# Fitting a nanobody to the helical surface of FliJ

An arginine stood out on the target, the bacterial flagellar protein FliJ. Projecting from a helix beside leucine, alanine and isoleucine side chains, it offered a binder both a positive charge and a long nonpolar stem.

Target sequence: MAKFRYSLQNILNIKEKMETQAKQEFGMAQTALNVEIEHLERLKARKREYEEESGGLLQGKLDLRAIEENKEALLKMDSLVAAQCIRVDKAKENVEAARERMAEAMKERKMHETLREKAFEAFLQEENHAESKAIDELTSYTYGQKKPAGGLRQREDINGKRKDSGRADNG

Starting nanobody: EVQLVESGGGLVQPGGSLTLSCAASGFTFSLSYMAWYRQAPGKKRELVAYIENDGGPGYMKSVKGRFTISRDNAKNSVYLQMNSLRAEDTAVYYCAAEDLEEMTLYWGQGTLVTVSS

Folding the sequences together gives this model.
């Protein structure tokens, strides 16, 4: 009796672990995206600082080397921001891929839970049928052995137990 | 002193292939993000590809599928495999080390790639 349910439980346990892993991967992808966005915001803030410095370099005596160094810094910041935008886009793609894997794992786990429920219901029906048959055979054997004089009476449900003391799985 | 030395540039026909190499020194290479940038005549220097310290690559749209960036941390080197080259890929290619904590870049001297029939 328990061995058949053990086999179905092993399959469900595997699917539950796959769902948990997919959820963890989704959370890690979201965290990685937030890190890339934070880096992008820091780069943009630094670029704004250089833009503000550019205005100050035009005051009073012009320092041509400082002006050129500021211009080069702004070009470097443009390059770094462009690279970081690509990293953010890649991280967004990774989040969507992880979300899709998580959704599929959740669907598969639910499908296997449903299969377990149906298998457990069928198992309970077979157990209830076997119990009813054994009770009927015991009752018939006992009265038939004892005697004709007492008039054998068949009851559909001896001792008032028809309905299941079956196991319910799941609440 | 960060030093980045590019090699492998040259003249190639359209549809051809080249491999660029960059030897790096003066910083902890295995912890750095590395990149290739390029600058065509009259244009701004632009990102081509980057590679994270753990090998995660990224590419600009126009080179994705044709170019492959890779790194060898044991040799302190980064590579750019360029396939299916086009005339618009003609540029000086620069190896770069990205320092996101200090928010700056270090450039190599560049290597010229010319794609011409």
């Amino acid at each position: 009796m328990a061995k058949f349910r053990y086999s179905l439980q092993n399959i469900l346990n595997i699917k539950e672990k796959m769902e948990t892993q997919a959820k963890q991967e989704f959370g890690m992808a979201q965290t990685a995206l937030n890190v890339e966005i934070e880096h992008l915001e820091r780069l943009k803030a630094r670029k704004r600082e250089y833009e503000e410095e550019s205005g100050g370099l035009l005051q009073g005596k012009l320092d041509l080397r400082a002006i050129e160094e500021n211009k080069e810094a702004l070009l470097k910041m443009d390059s770094l921001v462009a690279a970081q935008c690509i990293r953010v886009d890649k991280a967004k793609e990774n989040v969507e891929a992880a979300r899709e894997r998580m959704a599929e794992a959740m669907k598969e786990r639910k499908m296997h839970e449903t299969l377990r429920e149906k298998a457990f219901e069928a198992f309970l029906q077979e157990e209830n049928h076997a119990e009813s048959k054994a009770i009927d055979e015991l009752t018939s054997y006992t009265y038939g052995q004892k005697k004709p004089a007492g008039g054998l009476r068949q009851r559909e449900d001896i001792n008032g137990k028809r309905k299941d003391s079956g196991r319910a799985d799941n609440g | 002193e960060v030093q980045l030395v590019e090699s492998g540039g040259g003249l190639v026909q359209p549809g051809g292939s080249l491999t660029l190499s960059c030897a790096a020194s003066g910083f902890t290479f295995s912890l750095s993000y590395m990149a290739w940038y390029r600058q065509a005549p009259g244009k701004k220097r632009e990102l081509v590809a980057y590679i994270e310290n753990d090998g995660g690559p990224g590419y600009m749209k126009s080179v994705k599928g044709r170019f492959t960036i890779s790194r060898d941390n044991a040799k302190n080197s980064v590579y750019l495999q360029m396939n299916s080259l086009r005339a618009e890929d003609t540029a000086v290619y620069y190896c770069a080390a990205e320092d996101l904590e200090e928010m700056t870049l270090y450039w190599g001297q560049g290597t010229l790639v010319t794609v011409s029939s």

Residues are numbered sequentially along each chain, rather than by an antibody convention. Every structure here, like every rise, fall or lack of change in binding, was estimated by computation rather than measured.

That arginine was Arg87. In the starting design, the binder's Tyr33 (CDR1) and Tyr50 (CDR2) lay against it, and Glu98 (CDR3) paired with its charge. Elsewhere in CDR3, Met103 met target Leu43 and Arg46, and Leu105 met target Lys76 and Leu80. From the framework, Tyr37 covered target Ser79, and Leu47 covered target Ala83 and Ile86. Each mutant was made from the best design so far and compared with it. All substitutions were in the binder.

## 1. Glu98Phe

Glu98 rested against target Leu80 and formed a salt bridge with target Arg87. With phenylalanine in its place, computed binding went down, and the starting design was kept. The mutant could not be placed reliably on FliJ. Phenylalanine might suit a neighbouring leucine, but it cannot pair with arginine's charge, which was the likely cost.

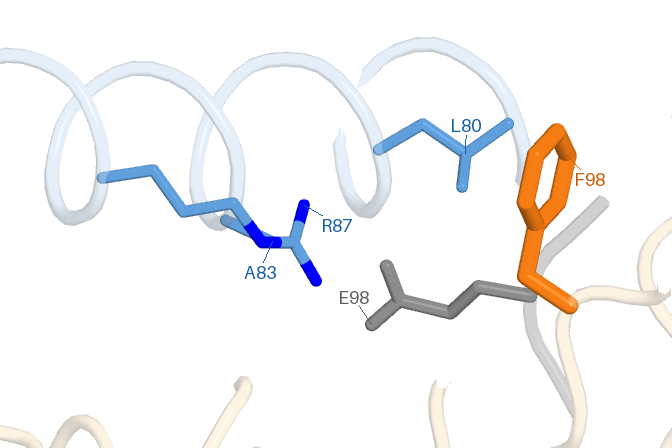
Glu98Phe laid onto the earlier design's pose, with the old side chain in gray, the new one in orange, and target Leu80, Ala83 and Arg87 in blue. In every panel, a dashed line is a polar contact in that particular model; only those that persist from model to model count as bonds in the text.

## 2. Met103Thr

Met103, which lay against target Leu43 and Arg46, became threonine. The mutant underperformed in silico and was set aside. Its position on the target was uncertain, but a short, branched, polar side chain probably could not cover the surface reached by flexible methionine.

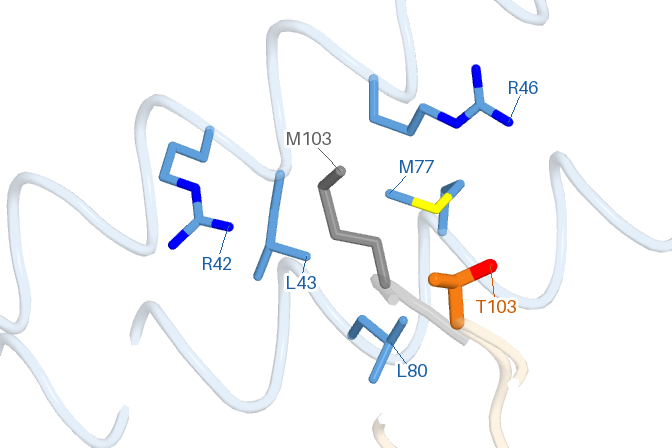
Met103Thr overlaid on the earlier pose, near target Arg42, Leu43 and Arg46.

## 3. Leu105Trp

Tryptophan replaced Leu105, whose side chain touched target Leu80 and whose backbone hydrogen-bonded to target Lys76. By the model, this mutant was less likely to bind, so leucine stayed. No dependable complex emerged. The bulky indole may have fitted poorly where the binder's backbone ran close to the helix.

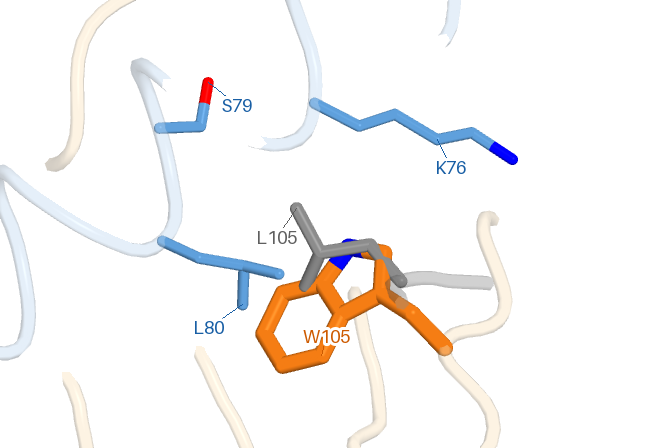
Leu105Trp overlaid on the earlier pose, beside target Lys76, Ser79 and Leu80.

## 4. Glu101Pro and Glu102Arg

These neighbouring CDR3 glutamates, neither in lasting contact with FliJ, became proline and arginine. Computed binding fell, and both substitutions were dropped. There was no trustworthy arrangement from which to read an explanation. Proline could have distorted the loop, or the added positive charge could have been unwelcome near the target's arginines.

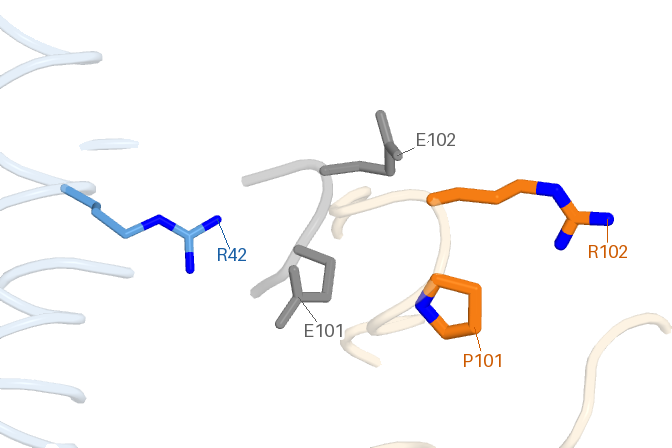
Glu101Pro and Glu102Arg overlaid on the earlier pose, with target Arg42.

## 5. Tyr33Trp and Met103His

Tyr33, against target Arg87, became tryptophan, while Met103, against target Leu43 and Arg46, became histidine. The pair underperformed the starting design in silico and was discarded. The binding geometry was unresolved. Losing methionine was a plausible cause, given Met103Thr, although the larger ring at position 33 may also have mattered.

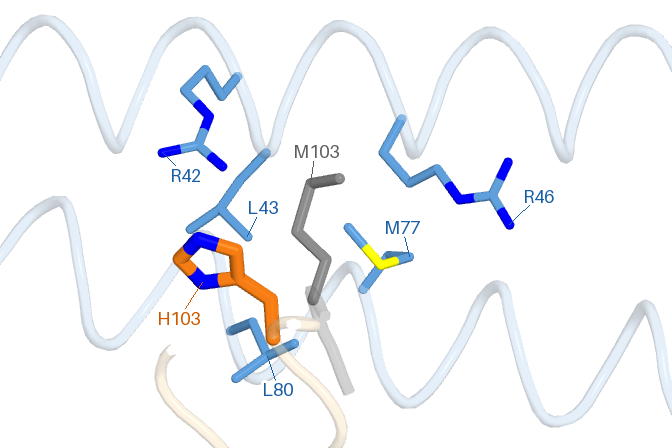
Met103His overlaid on the earlier pose, near target Arg42, Leu43 and Arg46.

## 6. Glu98Arg

This substitution reversed the charge of Glu98, the partner of target Leu80 and Arg87. The mutant was less likely to bind, by the model, and the starting design remained the best so far. Its placement was unreliable, but arginine would be expected to repel target Arg87. Together with Glu98Phe, the result suggested that the negative charge mattered here.

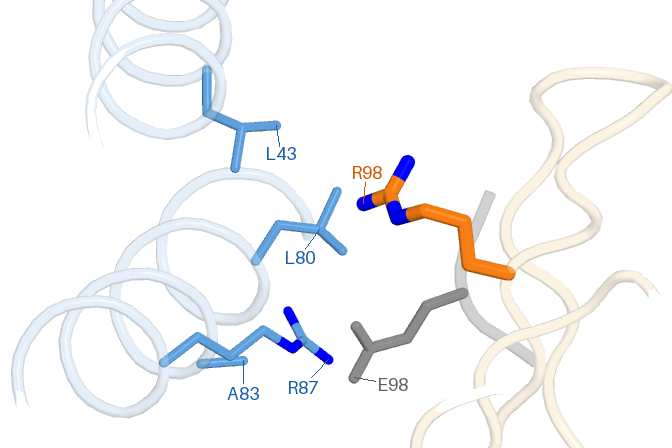
Glu98Arg overlaid on the earlier pose, with target Leu43, Leu80, Ala83 and Arg87.

## 7. Ser32Tyr

Ser32, a CDR1 residue with no persistent target contact, became tyrosine. Computed binding went up sharply, making this the best design so far.

Tyr32 made no consistent contact either, although the binder's framework Arg45 now touched target Leu75. The contacts did not readily explain so large a gain. The ring may have steadied the binder's own loops in a shape suited to the helices.

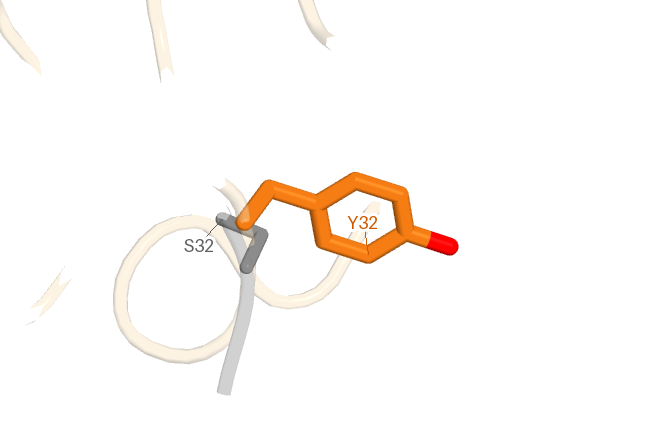
Ser32Tyr, with no target residue close enough to be drawn.

## 8. Tyr59Leu

Tyr59 in CDR2, which only grazed target Ile86, became leucine. Computed binding was essentially unchanged, and tyrosine was retained. Leucine brushed the same isoleucine, suggesting that this marginal contact did not require an aromatic ring.

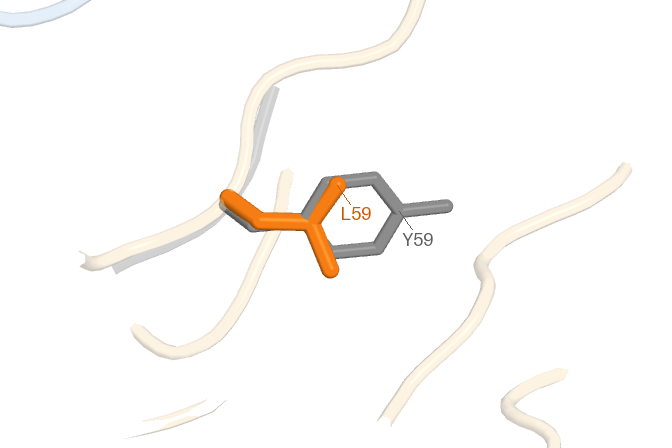
Tyr59Leu, with no target residue within drawing range.

## 9. Leu100Arg

Leu100 in CDR3 made only glancing contact with target Arg42 and Leu80. The arginine mutant outperformed the best design so far in silico and took its place.

Arg100 formed a salt bridge with target Glu36, lay against target His39 and hydrogen-bonded to target Gln84, though it also approached the like charge of target Arg87. Elsewhere, binder Trp107 gained contact with target Ser79, and binder Glu52 no longer sat close to the negative target Glu36. A longer side chain with a polar tip probably suited this polar patch better than leucine did.

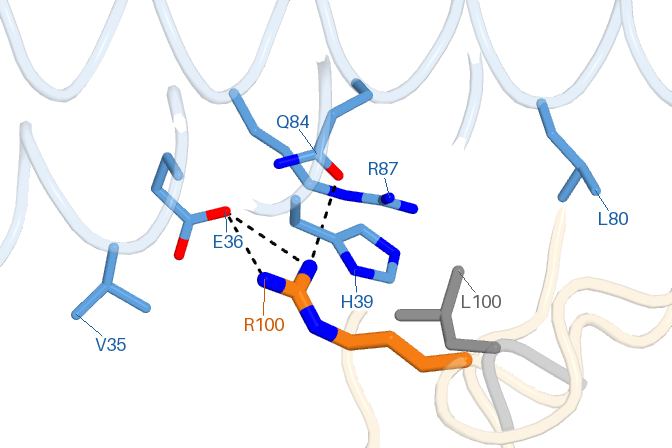
Leu100Arg among target Glu36, His39, Gln84 and Arg87.

## 10. Glu52Tyr and Thr104Ile

Glu52 in CDR2, lightly touching target Arg87, became tyrosine, and Thr104 in CDR3, lightly touching target Leu80, became isoleucine. By the model, the mutant was far less likely to bind, and neither substitution was kept. No well-defined complex was predicted. Removing an acid near target Arg87 could have hurt, as could altering CDR3, but the two effects were not separated.

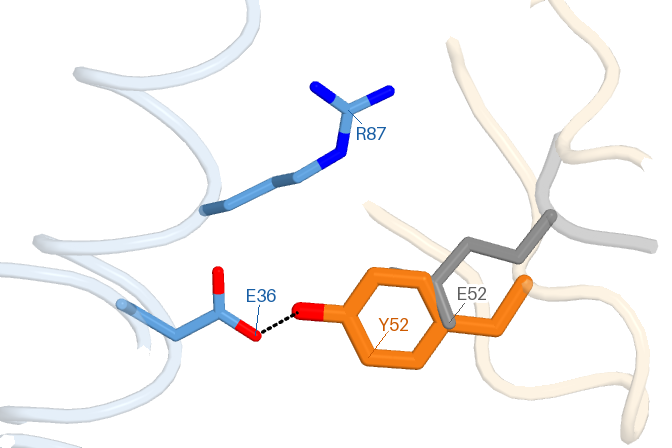
Glu52Tyr with target Glu36 and Arg87.

## 11. Glu102Gln

Glu102, whose backbone by now hydrogen-bonded to target Arg46, became glutamine. The mutant performed about equally in silico and was not adopted. The backbone bond survived, while binder Trp107 lost its contact with target Ser79. An interaction made through the main chain presumably had little need of the side chain's charge.

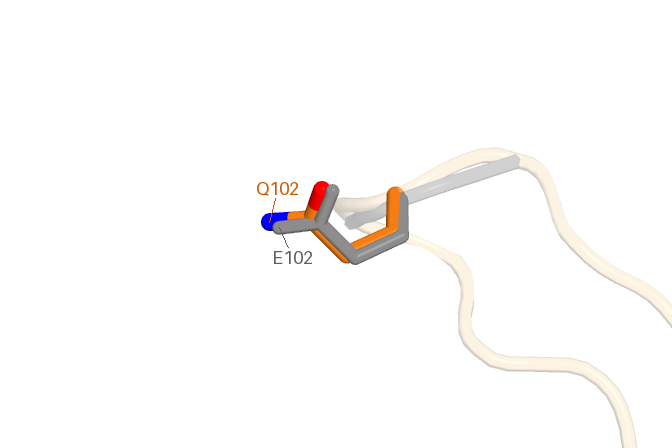
Glu102Gln, with no target residue near enough to be shown.

## 12. Tyr59Arg and Leu105Trp

Arginine replaced Tyr59, at the edge of target Ile86. Tryptophan replaced Leu105, which lay against target Lys76 and Leu80 and bonded to that lysine through its backbone. Computed binding dropped steeply, and the pair was rejected.

Arg59 found no stable partner. Trp105 still touched both target residues but lacked the backbone hydrogen bond. Binder Tyr37 gave up its hydrogen bond and packing at target Ser79 for contact with target Ala83, and binder Tyr33 lost its hold on target Arg87. Tryptophan may have shifted the binder along the helix, consistent with its poor showing alone, though Arg59 could have contributed.

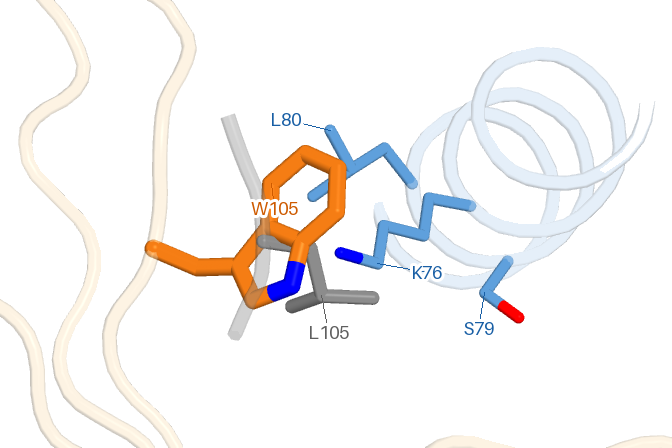
Leu105Trp beside target Lys76, Ser79 and Leu80.

## 13. Tyr33Ala and Gly56Asp

Tyr33, resting on target Arg87, became alanine, while Gly56 in CDR2, which had no regular target contact, became aspartate. This mutant was more likely to bind, by the model, and became the best design so far.

Ala33 scarcely reached target Arg87, but binder Glu52 now formed a salt bridge with that arginine. Asp56 paired with target Lys90, and binder Tyr50 added contact with target Ala83. Removing the ring may have made room for Glu52, while aspartate complemented a basic patch. Neither substitution was tried alone, so neither could be given the credit.

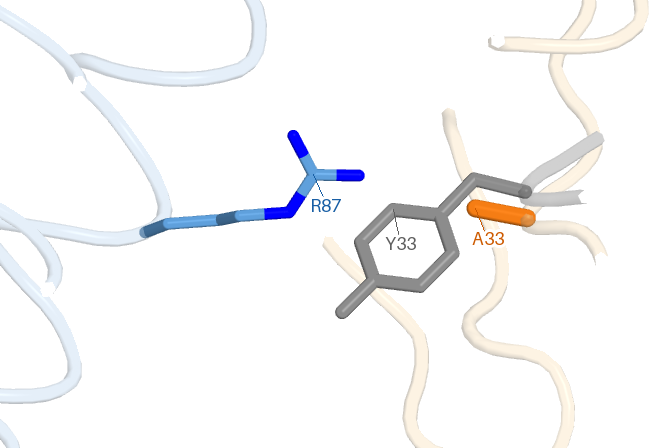
Tyr33Ala next to target Arg87.

## 14. Arg100Tyr

Tyrosine replaced Arg100, which paired with target Glu36, touched target His39 and sat near target Arg87. Computed binding stayed about level, and arginine was retained.

Tyr100 kept the histidine contact and hydrogen-bonded to target Arg42, shedding both the salt bridge and the nearby like charge. Binder Leu47 gained contact with target Ile86, while binder Glu102 lost its backbone bond to target Arg46. Reaching the histidine with a polar-tipped side chain seemed to matter more than carrying a charge.

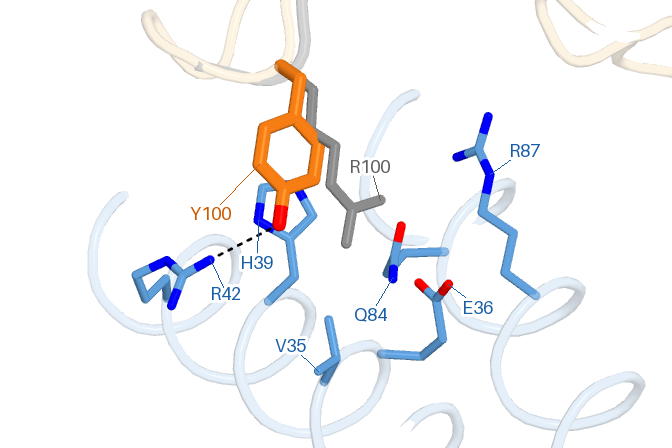
Arg100Tyr among target Glu36, His39, Arg42 and Arg87.

## 15. Gly58Ile

Gly58 in CDR2, just within reach of target Ile86 and Lys90, became isoleucine. The mutant underperformed in silico, so glycine stayed. Ile58 settled against both residues, but binder Pro57 lost its backbone hydrogen bond to target Lys90, and binder Leu47 lost contact with target Ala82. The added bulk probably displaced interactions worth more than those it created.

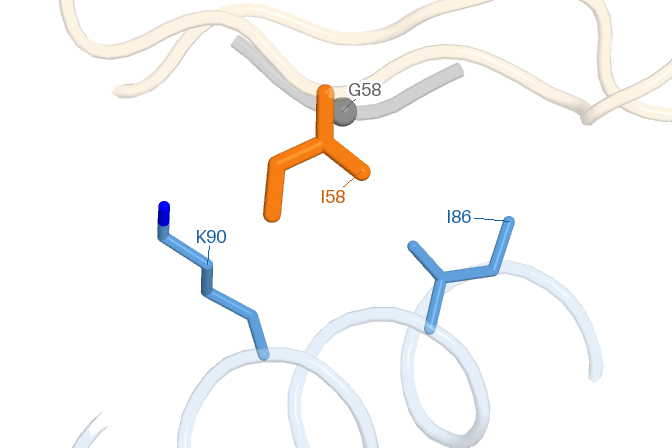
Gly58Ile beside target Ile86 and Lys90.

## 16. Tyr50Arg

Tyr50, spanning target Ala83, Ile86 and Arg87, became arginine. Computed binding went down, and the substitution was not carried forward. Arg50 covered the same residues but brought a positive charge close to target Arg87. Repulsion was the likely penalty, apparently outweighing a new contact between binder Leu47 and target Ile86.

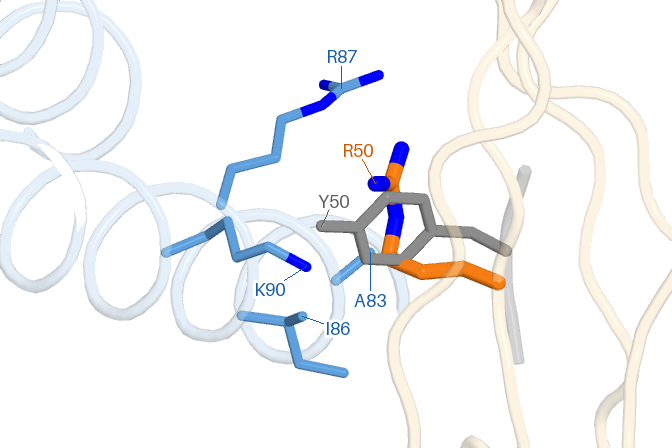
Tyr50Arg with target Ala83, Ile86, Arg87 and Lys90.

## 17. Tyr50Val

Valine replaced the same tyrosine over target Ala83, Ile86 and Arg87. By the model, the mutant was about as likely to bind, and the best design so far stood. Val50 touched only target Ile86, while binder Leu47 also met that isoleucine and binder Glu52 leaned against target Arg87. These neighbours may have compensated for the missing ring.

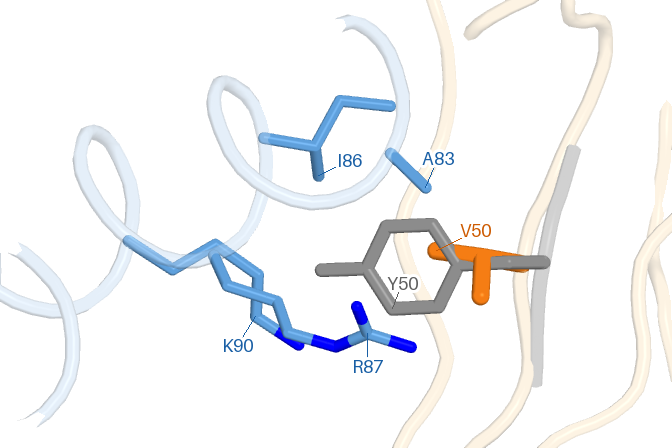
Tyr50Val with target Ala83, Ile86, Arg87 and Lys90.

## The overall best design

Mutant 13 ranked highest, carrying Ser32Tyr, Tyr33Ala, Gly56Asp and Leu100Arg. It far outperformed the starting design in silico, and its interface was predicted with confidence.

Final sequence: EVQLVESGGGLVQPGGSLTLSCAASGFTFSLYAMAWYRQAPGKKRELVAYIENDGDPGYMKSVKGRFTISRDNAKNSVYLQMNSLRAEDTAVYYCAAEDREEMTLYWGQGTLVTVSS

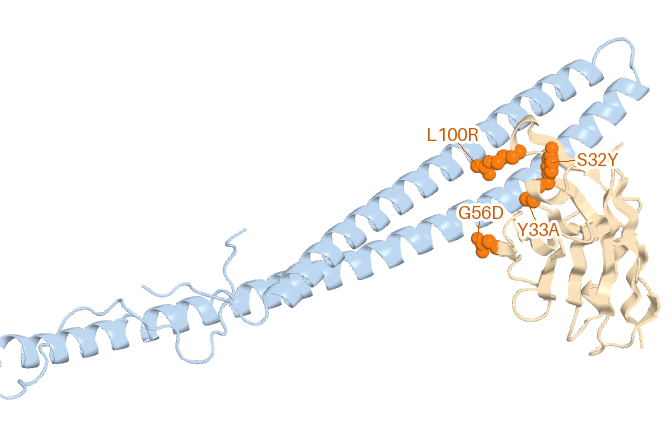
The whole final complex, with FliJ in pale blue, the binder in pale orange, and side chains that differ from the start as orange spheres.

## What FliJ wanted from a binder

The predictions favored acids facing the target's basic residues: binder Glu98 and Glu52 at target Arg87, and binder Asp56 at target Lys90. The evidence was most direct for Glu98, since the other positions changed only in pairs.

In CDR3, they favored flexible, nonpolar Met103 against target Leu43 and Arg46, and moderately sized Leu105 against target Lys76 and Leu80. Binder position 100 suited a long, polar-tipped side chain, arginine or tyrosine, reaching target His39. Framework residues, including Tyr37, Arg45, Leu47 and Trp107, extended the modelled interface along the helix. Tyrosine at binder position 32 was strongly favored despite lacking steady target contact, while position 50 accepted tyrosine or valine, and position 33 accepted alanine alongside Asp56.

The predictions argued against positive charge at binder positions 50 and 98, removal of the acid at 98, a short polar residue at 103, and extra bulk at 58 or 105, where the binder's backbone came close enough to hydrogen-bond with the target's lysines.